Biochemist: A proline, the first of an adjacent pair, stands out in a loop of our target, the cell division protein SepF from Synechococcus. Its partner here is a 91-residue minibinder.

The target sequence is: MIFCFLPPELLILHCSKHADAFIAGAAIREQKSVLINTQAMEPKAAQRLLDFVAGAVHALSGNALRISADCFLFTPYQVLVDLMPSDELDFVHT

The starting binder is: SEQAINALIKRLIDMVKAKMEKIKKIVENDEEKKKEVEELLAKLLKIFKRQLQNVKGNFGPGEEAAAKKVLIILYNIEMQHLNRVEEAAKN

The predicted pose of the binder on its target:
Amino acid sequence: MIFCFLPPELLILHCSKHADAFIAGAAIREQKSVLINTQAMEPKAAQRLLDFVAGAVHALSGNALRISADCFLFTPYQVLVDLMPSDELDFVHT
Amino acid sequence: SEQAINALIKRLIDMVKAKMEKIKKIVENDEEKKKEVEELLAKLLKIFKRQLQNVKGNFGPGEEAAAKKVLIILYNIEMQHLNRVEEAAKN
Repeated sequence: MIFCFLPPELLILHCSKHADAFIAGAAIREQKSVLINTQAMEPKAAQRLLDFVAGAVHALSGNALRISADCFLFTPYQVLVDLMPSDELDFVHT
Repeated sequence: SEQAINALIKRLIDMVKAKMEKIKKIVENDEEKKKEVEELLAKLLKIFKRQLQNVKGNFGPGEEAAAKKVLIILYNIEMQHLNRVEEAAKN
């Protein structure tokens, strides 16, 4: 076998409570990326959840990225994430 | 709109497929490597397509910009994996 790569899976979480943060952390530890939507949460509760997940992801050397007001992407350390303005990426126009 | 998202998904898949064809060409004359590379690329494409549809299914009207960002991030991750496959195929 030339090599063995397992591409990261994406878990999408529509969070409603703080305990959902532990699901996100476990997924990152399992080398999955996690997209968190906090739209259903009260803003202060959402911020506390996001701070917890970001801290846990940082402790695992992962990455955190704000996609929109209520949508956040967390990735494991194996994932290199380059973000450009999505509406202006040149390769989309080829 | 749903039409714009579908168009983006198709373009991302086509660009990934184009990269995969380049990789297959590197190993076209080595039957053992060709088999291994083709099996790996088929798995990667299946997973990539599933992930793009999963993102589409989780964004609604008014969330098009967010969906596009995530789709493009998934494409960049896929290309990083394919670059590593390409380097391994050369060795």

How do they meet?

Structural biologist: That proline, target P7, lies against binder L44 and I47 in helix 2 and H81 in helix 3. Further along, the binder covers hydrophobic residues on the target's strands, including L10, I12, L35, I67 and L73. All structures and outcomes here come from computed predictions of the interface, with no affinities measured. Each variant is compared with the reference, the best design so far.

Biochemist: Is A66H expected to increase the binder's affinity for the target?

Structural biologist: No, a decrease is expected. Binder A66, in helix 3, grazes target I67 and S68. With histidine there, the complex cannot be modelled reliably, so crowding is only a possible explanation. The starting design remains the reference.

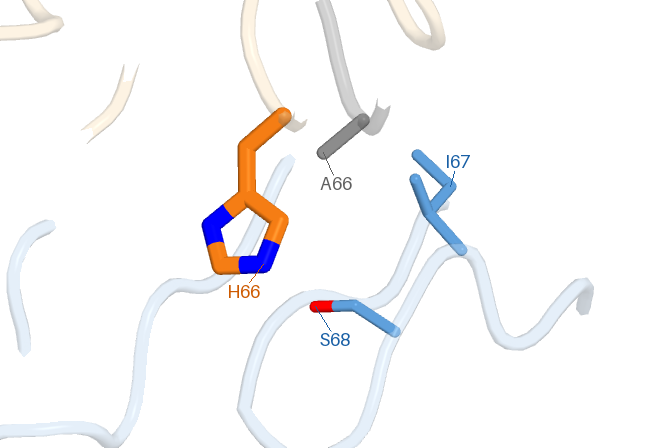
A66H beside target I67 and S68, with the old side chain gray, the new one orange and target residues blue. The close-ups each come from a single predicted structure, whose polar contacts are dashed; the text counts only contacts that most of the models share.

Biochemist: Is the H81F variant going to bind worse?

Structural biologist: No, it is predicted to bind far better, and becomes the reference. Histidine rests on target P7 and P8; phenylalanine keeps both and reaches F5 and L6. Binder N76 also gains contact with target M84. A larger, nonpolar ring plausibly suits this greasy, proline-rich loop better than a polar one.

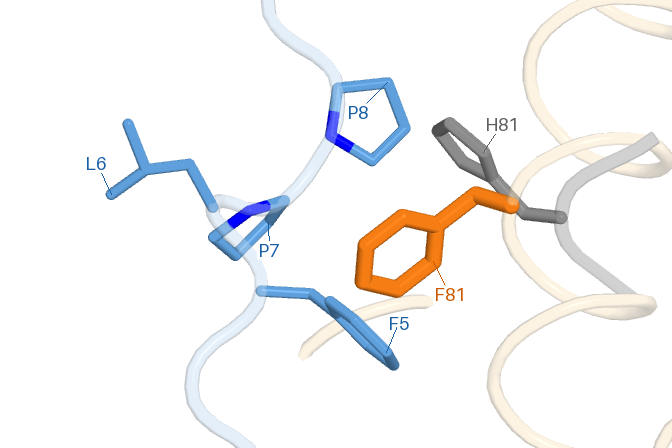
H81F with target F5, L6, P7 and P8.

Biochemist: Will I73L let the binder engage the target more strongly?

Structural biologist: No, far less strongly in the prediction. Binder I73, in helix 3, sits against target L73 and M84, whereas leucine only skims target I67, L73, D82 and L83. The two side chains are equal in size, so the position of the branch probably matters.

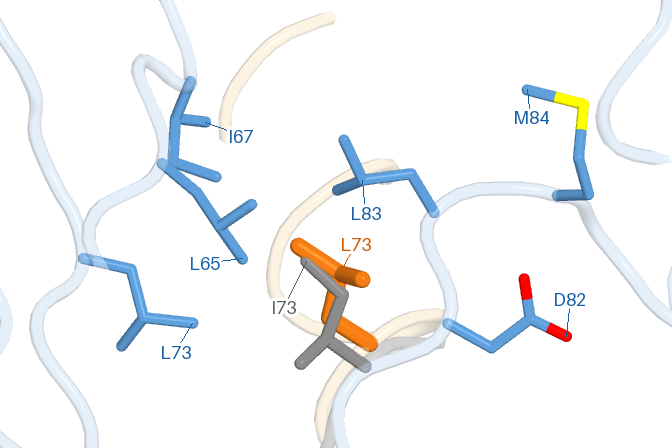
I73L among target I67, L73, D82, L83 and M84.

Biochemist: Would I73A hurt the binder's grip?

Structural biologist: Yes, it would greatly weaken predicted binding. Alanine hardly reaches target L73 and loses M84. Binder N76 also leaves target M84, and binder Q51 loses its hydrogen bond to the backbone of target P8. Shortening the side chain seems to loosen more than its own patch, and I73 stays.

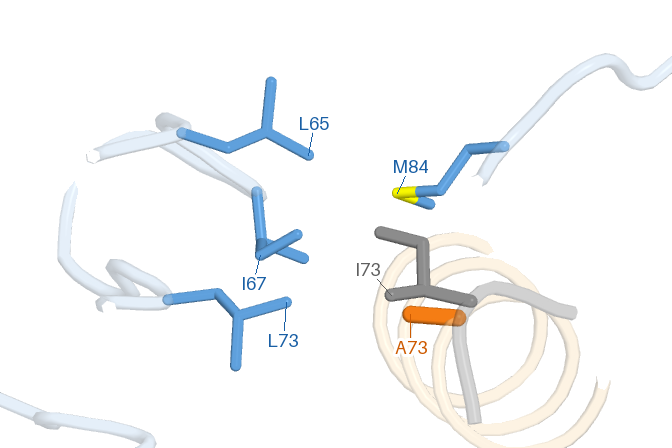
I73A with target L65, I67, L73 and M84.

Biochemist: Explain what E39A does to binding.

Structural biologist: It leaves predicted binding essentially unchanged. Neither side chain makes a lasting target contact from this helix 2 position. Binder R84 gains a hydrogen bond to the backbone of target Q78, without evident benefit. A tie leaves the reference as it is.

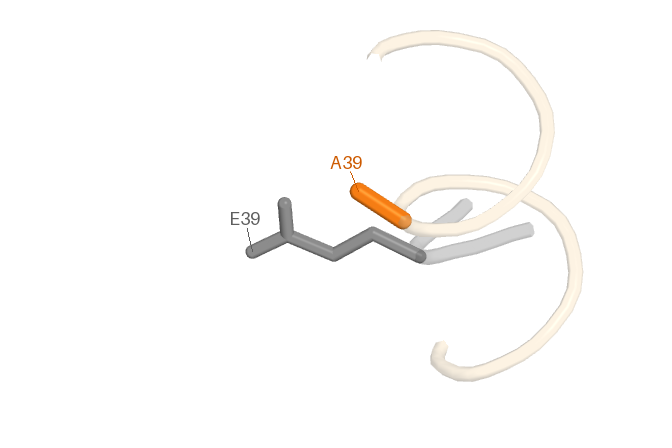
E39A, with no target residue near enough to draw.

Biochemist: How does E36Q change affinity?

Structural biologist: The prediction is that it probably stays the same. Binder E36, in helix 2, touches target M1 and hydrogen-bonds to its backbone, while glutamine merely brushes target I2. Contacts at an exposed chain end may be worth little.

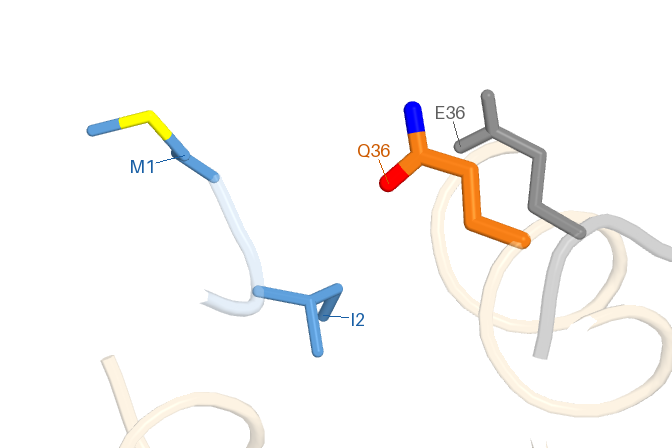
E36Q near target M1 and I2.

Biochemist: Is F59L expected to increase affinity?

Structural biologist: No, a decrease is expected. From a binder loop, F59 lies against target L35 and C71. Leucine loses the former and scarcely meets the latter, suggesting that the ring's reach and breadth are needed. The reference keeps phenylalanine.

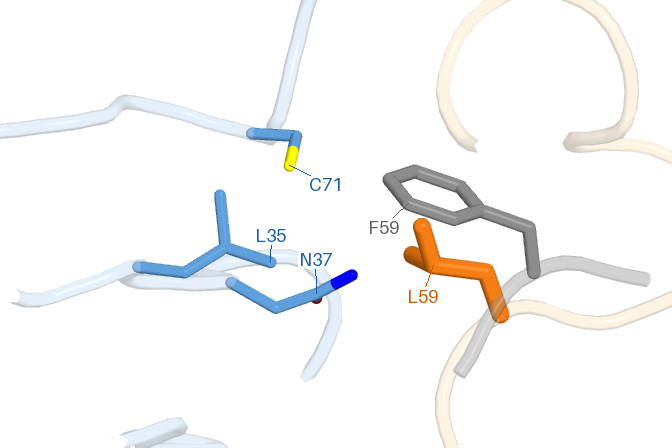
F59L beside target L35, N37 and C71.

Biochemist: Is the V55Y variant going to bind worse?

Structural biologist: Yes, far worse by prediction. Binder V55, in helix 2, lightly touches target L10 and I12. Tyrosine gives no dependable arrangement of the complex, so there are no new contacts to interpret, though its ring may be too bulky.

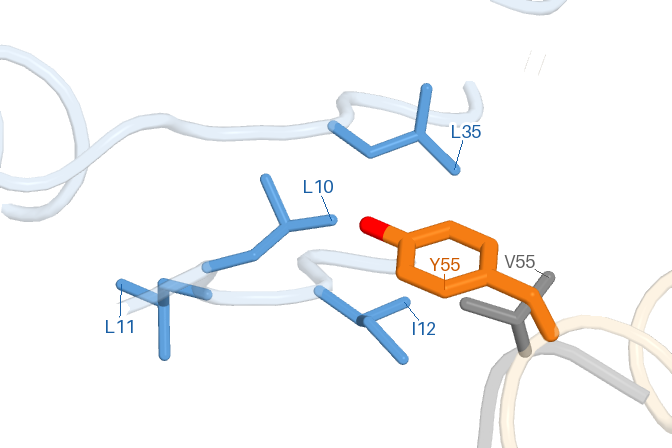
V55Y with target L10, L11, I12 and L35.

Biochemist: Will L44S let the binder engage more strongly?

Structural biologist: Yes, stronger binding is predicted, and L44S joins H81F in the reference. Serine contacts target P7, as leucine does. The gains lie nearby on helix 2: binder V37 meets target I2, and binder L40 meets target F5 and P7. The smaller side chain may let the target loop settle closer to the helix.

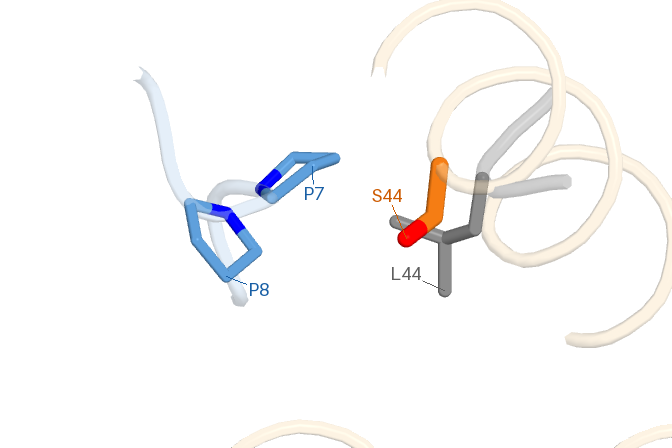
L44S next to target P7 and P8.

Biochemist: Would M15H hurt the binder's grip?

Structural biologist: No, modelled binding holds steady. In the reference, M15 of helix 1 has no persistent target contact. Histidine meets target F91, as do binder L8, L12 and Y75, but this extra packing on the target's tail brings no apparent advantage.

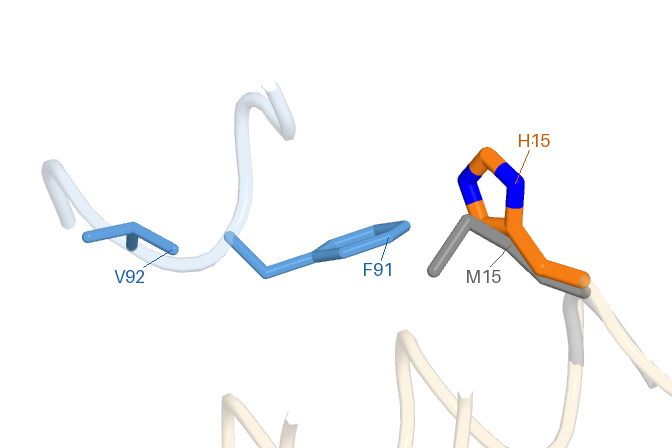
M15H near target F91 and V92.

Biochemist: Explain what I47F does to binding.

Structural biologist: It leaves computed binding about the same. Binder I47 rests on target P7, and phenylalanine extends that contact to E9. A nonpolar ring may have little to gain beside a charged glutamate.

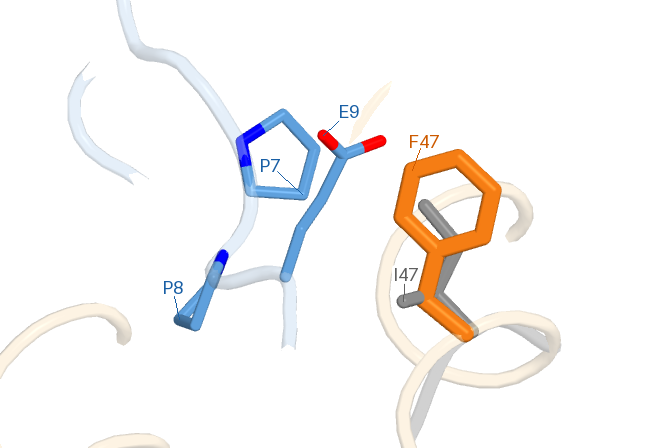
I47F with target P7, P8 and E9.

Biochemist: How does E36D change affinity?

Structural biologist: Predicted affinity is probably unchanged. In the current reference, E36 only grazes target I2 and F3, and the shorter aspartate does likewise. Binder L12 and M15 pick up target F91, again without a clear gain.

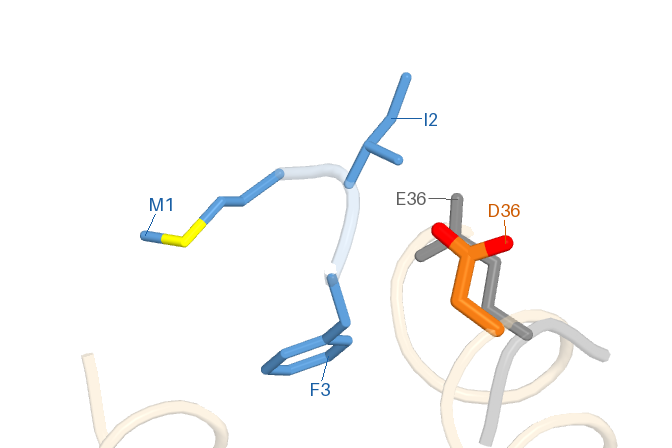
E36D beside target M1, I2 and F3.

Biochemist: Is I47Y expected to increase affinity?

Structural biologist: No, no change is expected. Like phenylalanine, tyrosine retains target P7 and adds E9, while binder R84 gains contact with target F5. This position seems to have room for a ring without rewarding one.

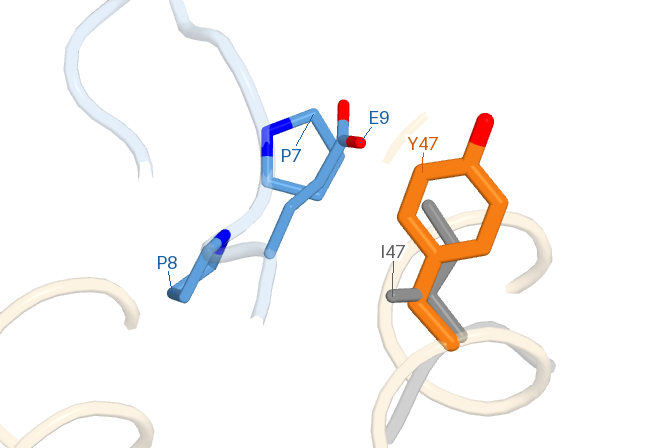
I47Y against target P7, P8 and E9.

Biochemist: Is the V55E variant going to bind worse?

Structural biologist: Yes, it is predicted to be far worse. In place of valine's light contact with target L10 and I12, there is no trustworthy model of the complex. Burying a charge beside those hydrophobic residues would be costly, but that is an inference.

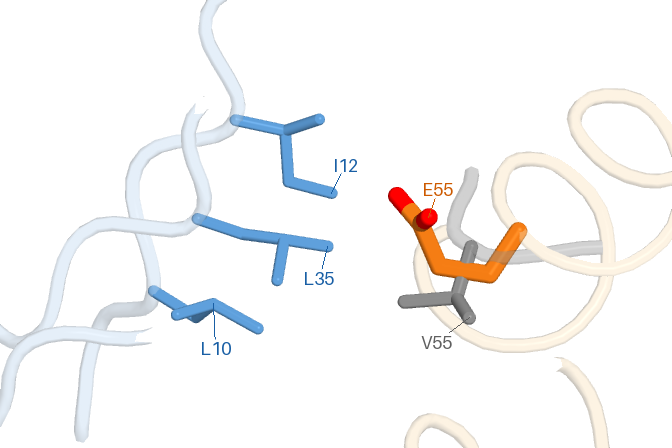
V55E among target L10, I12 and L35.

Biochemist: Will E36L let the binder engage more strongly?

Structural biologist: No, about as strongly in the prediction. Leucine, like glutamate, only skims target I2 and F3. It apparently sits too far out to exploit their hydrophobic surfaces.

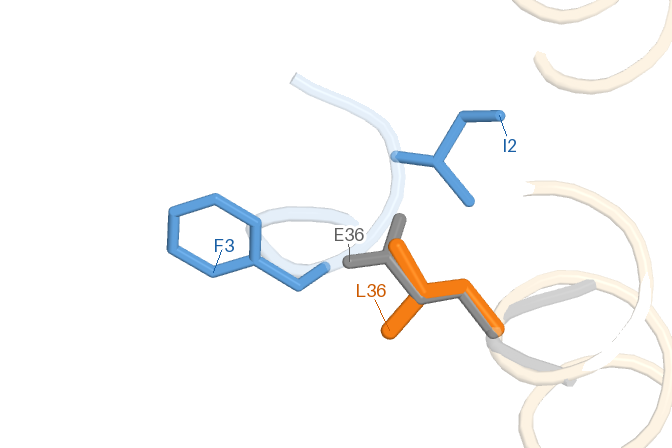
E36L near target I2 and F3.

Biochemist: Would N58D hurt the binder's grip?

Structural biologist: No, binding is expected to hold steady. Binder N58, in helix 2, leans on target I12 and hydrogen-bonds to H14. Aspartate preserves both interactions and adds packing against that histidine, so either amide or carboxylate seems to serve.

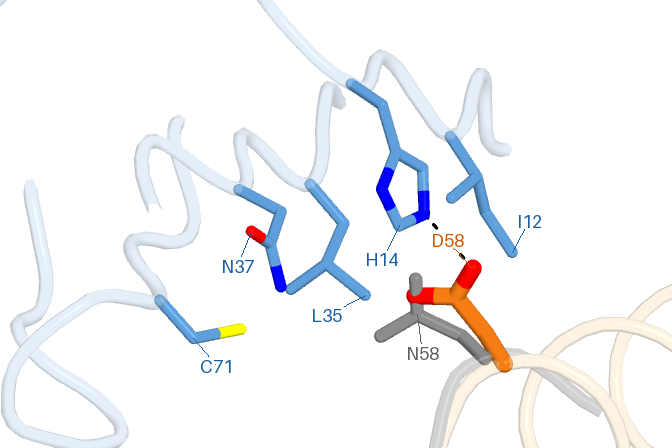
N58D with target I12, H14, L35, N37 and C71.

Biochemist: Explain what V55I does to binding.

Structural biologist: It leaves predicted binding much as it is. Isoleucine makes fuller contact with target L10 and I12 than valine does, without an advantage. Set beside tyrosine and glutamate, it suggests a space suited to a modest aliphatic side chain.

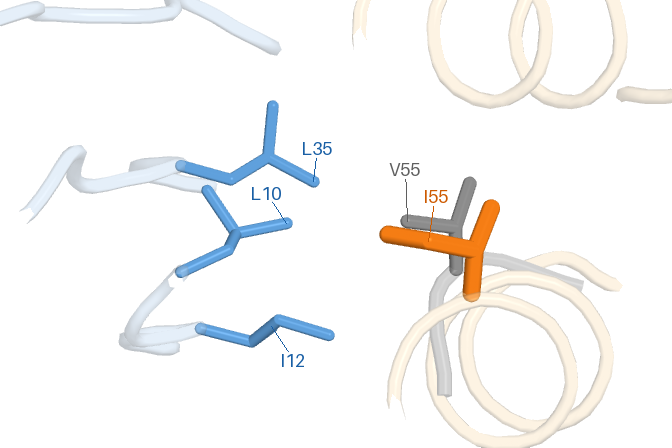
V55I beside target L10, I12 and L35.

Biochemist: How does E78V change affinity?

Structural biologist: It probably leaves it unchanged, by the prediction. Either residue at this helix 3 position only brushes target P8, so the charge seems dispensable. Binder L74 loses its packing against target L10, at no evident cost.

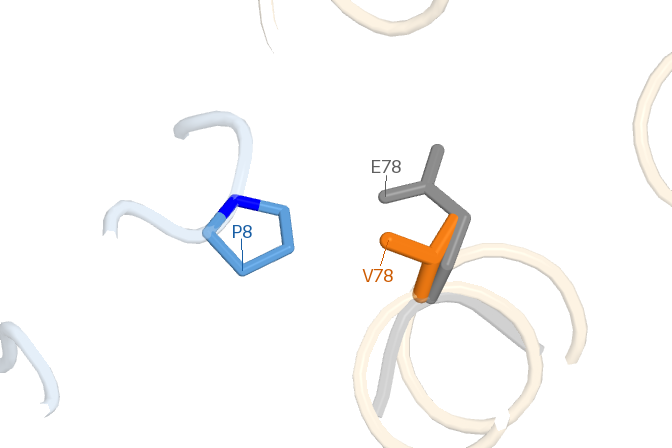
E78V near target P8.

Biochemist: Is Q51D expected to increase affinity?

Structural biologist: Yes, an increase is expected, and the substitution is kept. In the reference, Q51 of helix 2 lies against target E9 and L10. Aspartate stays on L10 and hydrogen-bonds to its backbone, while target E9 gains packing from binder I47 and a salt bridge with binder R50. Target M84 trades binder I73 for I72. The shorter side chain may fit the strand's backbone better while freeing the neighbouring glutamate.

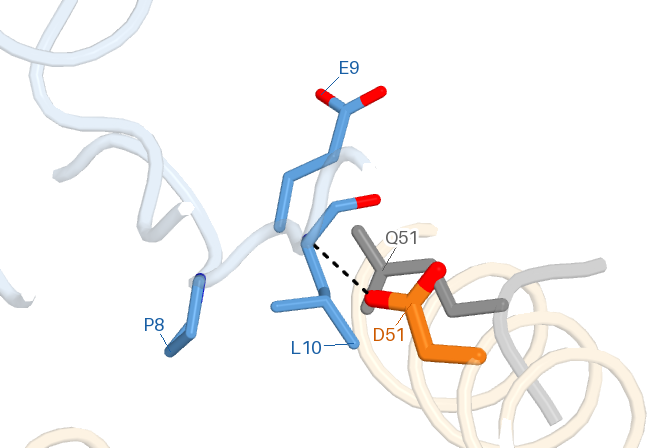
Q51D with target P8, E9 and L10.

Biochemist: Which design ranks best overall?

Structural biologist: The one carrying H81F, L44S and Q51D. It is predicted to bind far better than the start, with a confidently modelled interface.

Its sequence is: SEQAINALIKRLIDMVKAKMEKIKKIVENDEEKKKEVEELLAKSLKIFKRDLQNVKGNFGPGEEAAAKKVLIILYNIEMQFLNRVEEAAKN

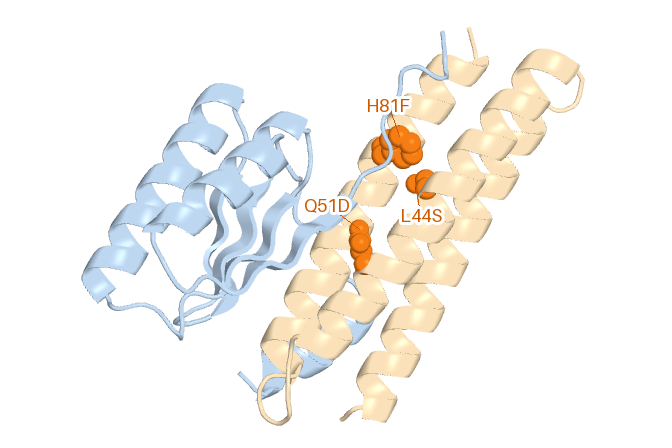
The whole final complex, target pale blue and binder pale orange, with the side chains from L44S, Q51D and H81F as orange spheres.

Biochemist: So what does this target want from a binder?

Structural biologist: The predictions favor close, largely nonpolar cover for the target loop running from I2 to P8. That means phenylalanine at binder position 81, against target F5 and both prolines, and a small residue such as serine at binder 44, with V37 and L40 alongside.

On the strands, they favor aspartate at binder 51 to bond with the backbone of target L10, accompanied by binder R50 pairing with target E9. Hydrophobic shape also appears to count: isoleucine at binder 73 against target L73, phenylalanine at binder 59 over target L35 and C71, and valine or isoleucine at binder 55. Asparagine or aspartate at binder 58 can partner target H14.

They disfavor histidine at binder 66, tyrosine or glutamate at 55, leucine at 59, and leucine or alanine at 73, so even a position with little contact can be restrictive. Binder positions 15, 36, 39, 47 and 78 tolerate the substitutions tried, but added contacts there do not by themselves improve predicted binding.